# A nanobody against profilin-1

The target, profilin-1 (pfn-1) from Caenorhabditis elegans: MSGWNAYIDTMTAAAPSIKRCAIVGAADGSVWARTEADNVFKASEEELKTFVALFNDVTQVPAKGADIEGVHYVVPRTEESLIFGKKENTGFFAVKTKSAVLIAVYEGPNEVAAQVRKAVESMQTYLNNAGY

The starting nanobody: EVQLVESGGGLVQPGGSLTLSCAASGFTFDNYALAWYRQAPGKKRELVAGISSGGSTVYMDSVKGRFTISRDNAKNSVYLQMNSLRAEDTAVYYCAAPKPPPEGYGFDYWGQGTLVTVSS

The predicted pose of the binder on its target:
């Protein structure tokens, strides 16, 4: 069991509506950990490299949207270290730490989305404080 | 304060068309994506269509090819052209926008809605 898998478990426990999630390197999108088995996070290396690069200028993202797992999402707006998107009854939250990007894909309404945002932002704060 | 006001709903026969409009005040659309949602009786709200600040669009599968979302930033307005309407399109339709930073979870501001009834 890698140490990074424990952070996946922590986020999914904090927000059970998370269907899939991953921790990827902020520089290159390399996968450090992800949900696996029946809920495998299915993004290619090329897609993840493109995705993490969005954090280089988050102000451009709402104009184009974002793609994760081959799915295109509308990005309503962004914050300095936060990108989130919506498609039908699904969505994602992604946050950047010093070294990583945390990505969580969920299903449900805005009430569920609030739980997902809290879970990823709590982990963002923890990892930043730990130097990651 | 933010106000979103929908209009254009009504009673229409199957196969008919309607154009919904949404005008915003207290909120400038320029840098934000916008959406139309709908809620049928006894159902949860669902995203019908979204439009990015740059004009790219997404649609739920059941409305692709029949509905068109558009925006006019100069008029601070978003539109939904609905063609080939079906009974299952009967719902209250809502215009939606995000809250400004640092709050929000998606599309957080909503209008009062406009009722669309498709009935023979």
């Amino acid at each position: 069991m890698s140490g990074w898998n424990a952070y996946i478990d922590t986020m999914t426990a904090a927000a059970p509506s998370i269907k899939r999630c991953a921790i990827v390197g902020a520089a290159d999108g390399s996968v450090w950990a992800r949900t696996e088995a029946d809920n495998v996070f299915k993004a290619s290396e090329e897609e993840l490299k493109t995705f993490v690069a969005l954090f280089n200028d988050v102000t451009q993202v709402p104009a184009k949207g974002a793609d994760i797992e081959g799915v295109h999402y509308v990005v309503p707006r962004t914050e300095e270290s936060l990108i989130f998107g919506k498609k039908e009854n699904t969505g994602f939250f992604a946050v950047k730490t010093k070294s990583a990007v945390l990505i969580a894909v969920y299903e449900g309404p805005n009430e569920v989305a609030a739980q997902v945002r809290k879970a990823v932002e709590s982990m963002q704060t923890y990892l930043n404080n730990a130097g990651y | 304060e933010v106000q979103l006001v929908e209009s254009g709903g009504g009673l229409v026969q199957p196969g008919g068309s309607l154009t919904l409009s949404c005008a915003a005040s207290g909120f400038t659309f320029d840098n934000y994506a916008l959406a139309w949602y709908r809620q049928a009786p006894g159902k949860k709200r669902e995203l019908v269509a979204g439009i990015s600040s740059g004009g790219s669009t997404v649609y739920m599968d059941s409305v692709k090819g029949r509905f068109t979302i558009s925006r006019d930033n100069a008029k601070n307005s978003v539109y939904l052209q609905m063609n080939s309407l079906r009974a299952e399109d009967t719902a209250v339709y809502y215009c939606a926008a995000p809250k400004p930073p640092p709050e929000g979870y998606g599309f957080d501001y909503w209008g009062q809605g406009t009722l669309v009834t498709v009935s023979s």

The site spanned a profilin helix carrying P62 and A63, strands carrying H72, V74, K86 and K87, the P76–E79 loop, and a helix running through N110 and R117. The nanobody's CDR1 lay against P76 and R77, CDR2 met P62, A63 and V74, and CDR3 stretched from the loop to R117. Numbering is sequential along each chain, not an antibody scheme.

All structures and outcomes here were computed, not measured.

## CDR3 at the R77 loop, and the flanking CDRs

The first mutant combined N31->D, S56->D and P101->W, and gave a predicted loss. Binder P101 had rested against target R77 and E79, while binder N31 and S56 only grazed profilin. The mutant could not be placed reliably, so its contacts were unknown. Tryptophan may have been too bulky or lacked proline's hold on the loop, but the change was not tested alone.

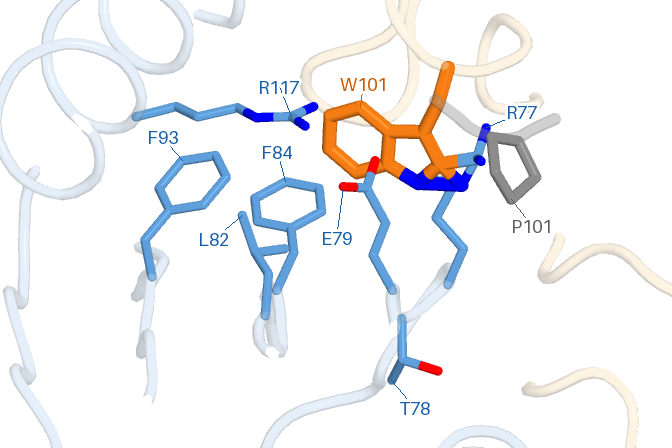
P101->W near target R77, E79 and R117, with the old side chain gray, the new one orange and target residues blue. These views use one predicted model apiece and draw its polar contacts as dashes; only those that persist from model to model count as bonds in the text.

Combining N31->D and S56->D with P102->D also decreased predicted affinity. The backbone of binder P102 had hydrogen-bonded to target R117, and no dependable complex emerged after the changes. An aspartate near an arginine looks attractive, but a backbone bond depends on loop shape, which proline may have maintained.

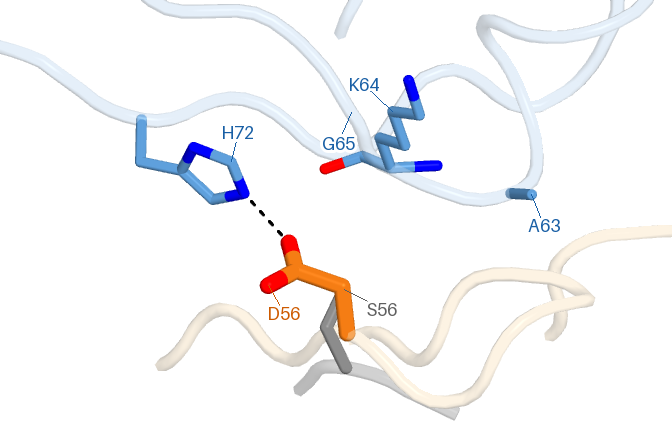
S56->D beside target A63, K64, G65 and H72.

K99->S, alone in CDR3, left predicted affinity about the same and was not kept. Serine made the same backbone hydrogen bond to target R77 as lysine had, suggesting that the long, charged side chain contributed little.

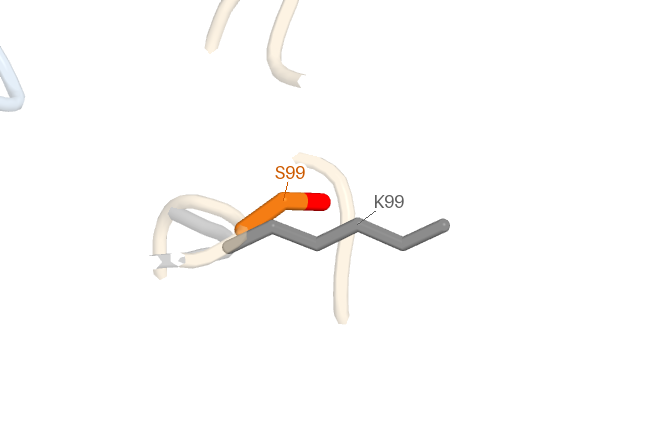
K99->S, with no target residue close enough to draw.

With P98->W, G106->F and D108->S, all in CDR3, the modelled interface deteriorated. Binder P98 had nestled against target P76 and R77, G106 had skimmed P76, F84 and K86, and D108 had brushed N110. The mutant's position was uncertain. Two added aromatic side chains plausibly crowded a closely fitting loop.

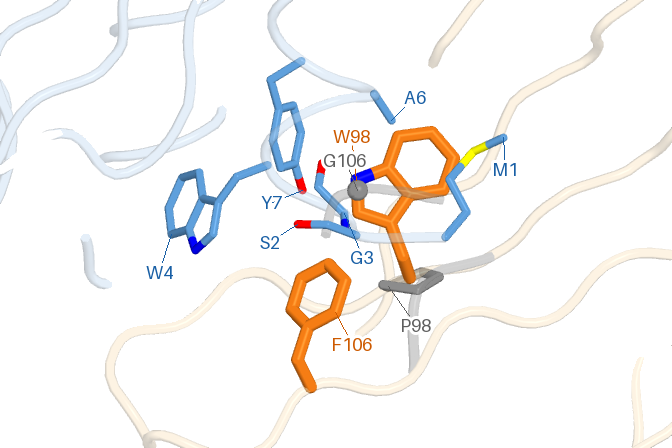
P98->W and G106->F, with the old binder laid onto the new pose near target M1, W4 and Y7.

N31->D and S56->D returned with P102->Y, for a predicted loss that left the starting design as the running best. No trustworthy arrangement remained in which to check the backbone bond to target R117. Both an acidic and an aromatic replacement for binder P102 had now accompanied losses, consistent with a need for proline, though both mutants shared two other changes.

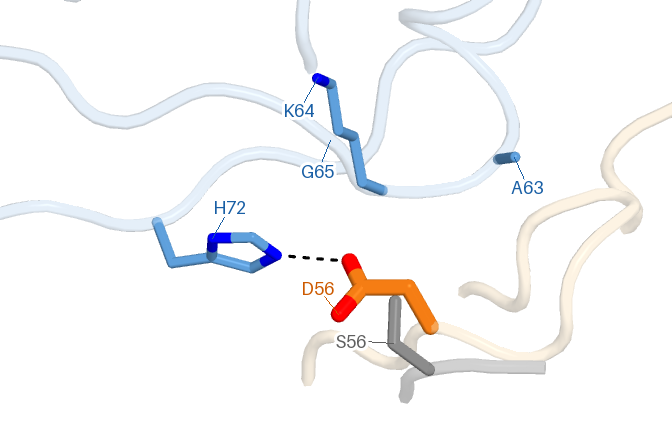
S56->D with target A63, K64, G65 and H72 around it.

## CDR1 and CDR2 along P62, H72 and P76

D30->R, N31->D and S56->D produced a predicted gain and became the running best. In CDR2, S56 had only brushed target A63, K64 and H72, whereas D56 hydrogen-bonded to H72, whose ring can donate a hydrogen to a carboxylate. In CDR1, D31 stayed peripheral and neither residue at position 30 held a lasting contact. The new bond may have helped, as may the altered charge at 30. The result also cast suspicion on the proline replacements in the earlier mutants carrying D31 and D56.

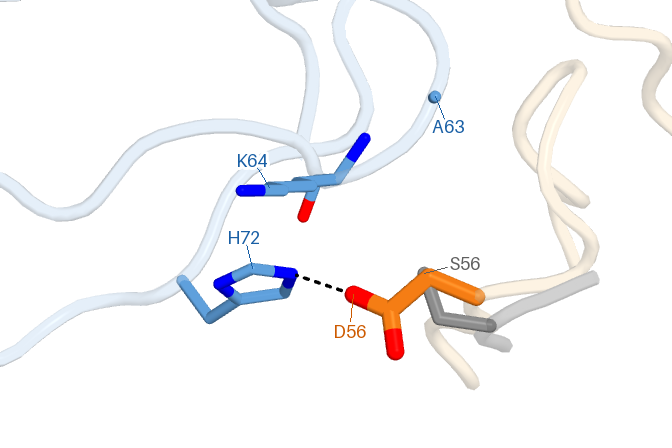
S56->D next to target A63, K64 and H72.

Predicted affinity decreased when R30->D was paired with L34->M. Neither CDR1 position engaged profilin steadily before or after, yet binder L47 lost its packing against target K87, and binder S53 its hydrogen bond to the A63 backbone. The effect seemed indirect, perhaps arising from adjacent negative charges at binder positions 30 and 31.

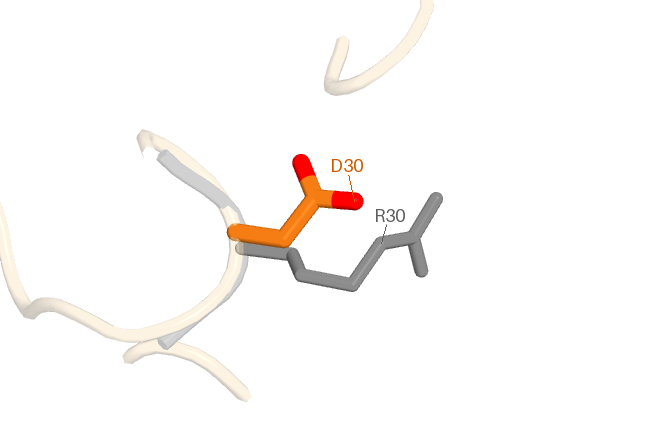
R30->D, with no target residue near enough to show.

R30->D with A33->P brought a large predicted loss. Binder A33 had sat against target P76 and shared a backbone-to-backbone hydrogen bond with it, and the mutant had no credible placement. Proline lacks an amide hydrogen and restricts the backbone, so it probably disrupted this pairing. The previous mutant had stayed in place with D30, making proline the likelier main cause.

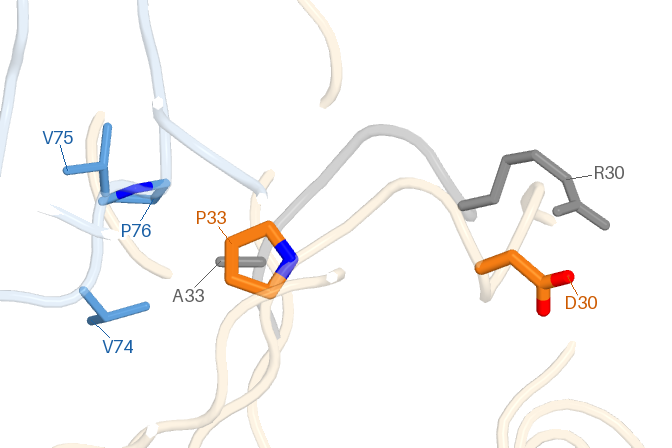
A33->P and R30->D, shown with target V74, V75 and P76.

The next mutant joined L34->M in CDR1 to I51->V, S52->G and S53->T in CDR2, and the modelled interface improved greatly. All four were carried forward. Binder T53 kept serine's backbone pairing with target P62 and its bond to the A63 backbone, but traded a further hydrogen bond to P62 for packing against it, a role that suits threonine's extra methyl group. G52 gave up serine's bond to A63 and lay lightly against P62 and V74, while binder D56 gained packing against H72.

Glycine may have let CDR2 settle more snugly, though no single change could be credited. V51, like isoleucine, only skimmed target V74. M34 made no lasting contact and had now appeared in both a gain and a loss.

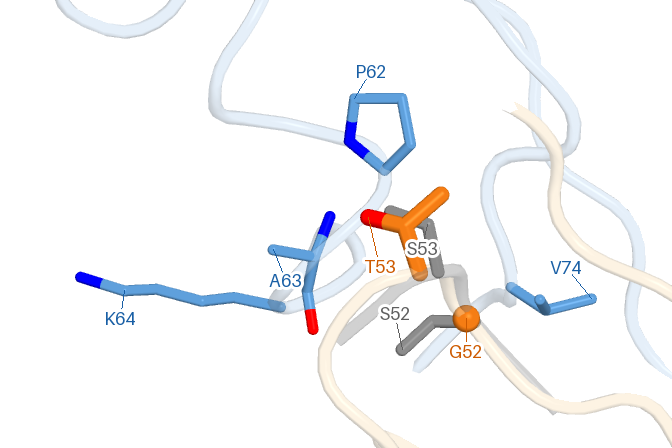
S53->T and S52->G beside target P62, A63, K64 and V74.

## The central strands and the rim

Under T53->Y, V58->Y, P101->Y, F107->L and D108->Q, predicted affinity decreased sharply, and the complex could no longer be modelled with confidence. Binder T53 had gripped target P62 and A63, V58 had covered H72, Y73, V74 and K87, and P101 had met R77 and E79. Binder F107 had lain across V74, P76 and K86, with D108 just reaching N110. Tyrosines may have overfilled close-fitting positions while leucine removed a broad aromatic surface, but these effects could not be separated.

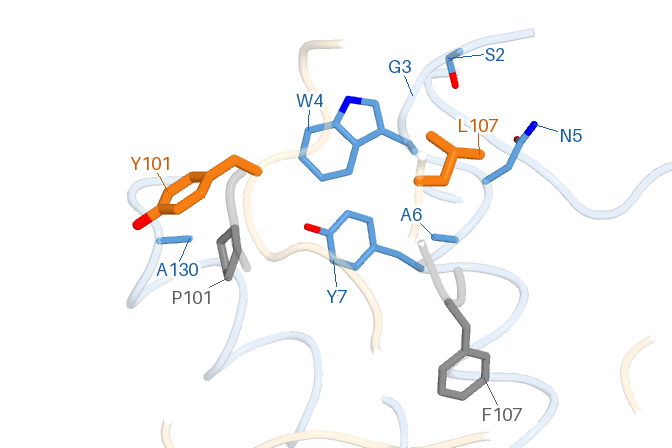
F107->L and P101->Y, with the old binder laid onto the new pose near target W4, Y7 and A130.

R30->N, D31->T, G54->A, G55->D and P100->S together gave a slight predicted gain, making this mutant the running best. In CDR2, A54 settled against target A63, which glycine had only grazed, while D55 lost glycine's faint contact with it. Binder positions 30 and 31 had no steady partners, and position 100 stayed at the edge of target R77. The new methyl contact was a plausible but unproven source of the gain.

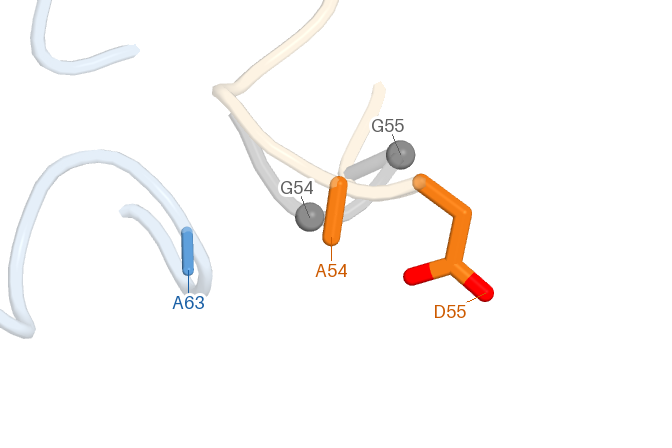
G54->A and G55->D near target A63.

T31->V, D55->G and S100->E made no appreciable predicted difference and were dropped. Binder V31 brushed target P62 and P76, G55 brushed A63, and E100 remained marginal to R77 despite their opposite charges. Elsewhere, binder V58 gained packing against K87, while binder Y59 and D108 lost hydrogen bonds to K87 and N110, respectively. These shifts may have cancelled out.

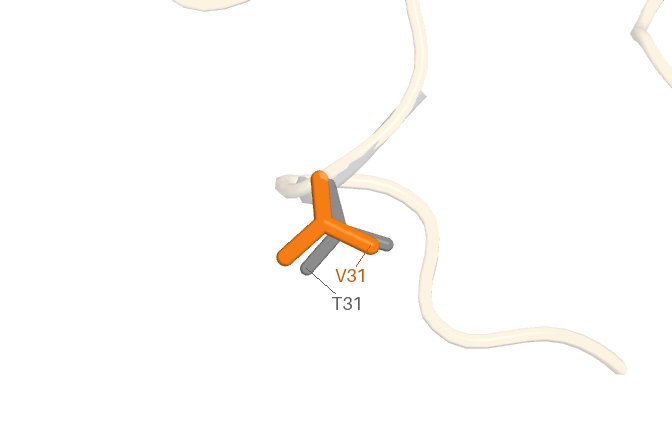
T31->V, with no target residue within drawing distance.

## The helices carrying R117 and A63

After Y105->F in CDR3, predicted affinity held level, and tyrosine was retained. Either ring lay against target A113, A114 and R117, suggesting that the hydroxyl was dispensable. Binder V58 again picked up target K87, without evident benefit.

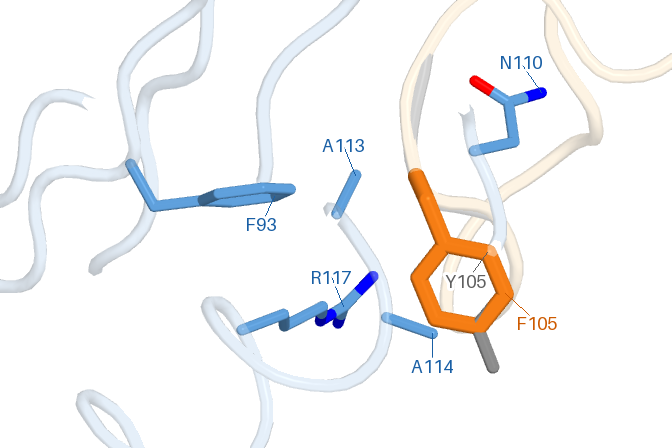
Y105->F among target F93, N110, A113, A114 and R117.

A54->V in CDR2 was roughly neutral for the modelled interface and was not adopted. Valine touched target A63 more lightly than alanine had, so a larger hydrophobic side chain bought no extra packing.

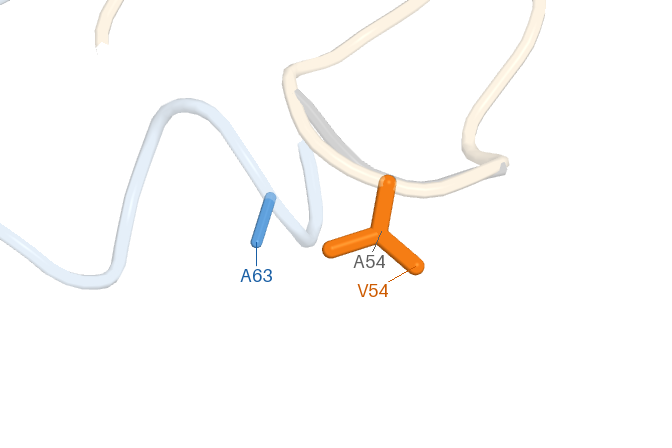
A54->V beside target A63.

## The whole interface

The best design overall was the mutant that introduced A54. It differed from the start by D30->N, N31->T, L34->M, I51->V, S52->G, S53->T, G54->A, G55->D, S56->D and P100->S, with a large predicted gain and a confidently modelled interface.

Its sequence: EVQLVESGGGLVQPGGSLTLSCAASGFTFNTYAMAWYRQAPGKKRELVAGVGTADDTVYMDSVKGRFTISRDNAKNSVYLQMNSLRAEDTAVYYCAAPKSPPEGYGFDYWGQGTLVTVSS

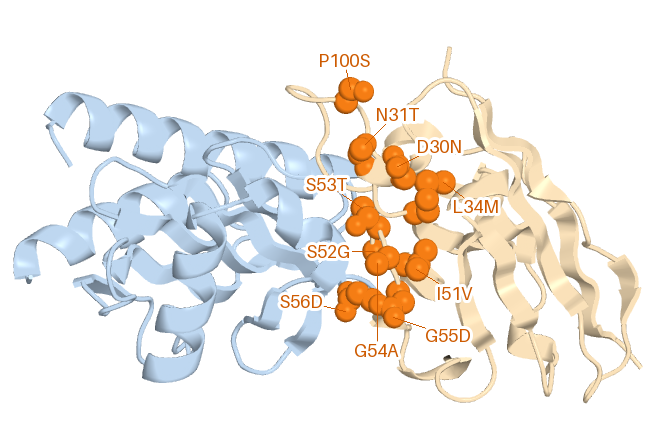
The final complex, with profilin pale blue, the nanobody pale orange and side chains that differ from the start as orange spheres.

The predictions favored a binder whose backbone hydrogen-bonded to target P62, P76, R77 and R117. That meant keeping a small alanine at binder position 33 and, probably, the prolines at 98, 101 and 102. Aromatic rings supplied packing: tyrosine or phenylalanine at 105 against the R117 helix, and F107 over target V74, P76 and K86.

In CDR2, the favored combination was compact: G52, threonine at 53 against target P62, alanine at 54 against A63, a hydrogen-bonding aspartate at 56 for H72, and V58 on the strand. Binder positions 31, 55, 99 and 100 tolerated varied side chains. The predictions argued against proline at 33, possibly aspartate at 30, and bulky aromatics at 53, 58, 98, 101, 102 and 106, though each was tested only alongside other changes.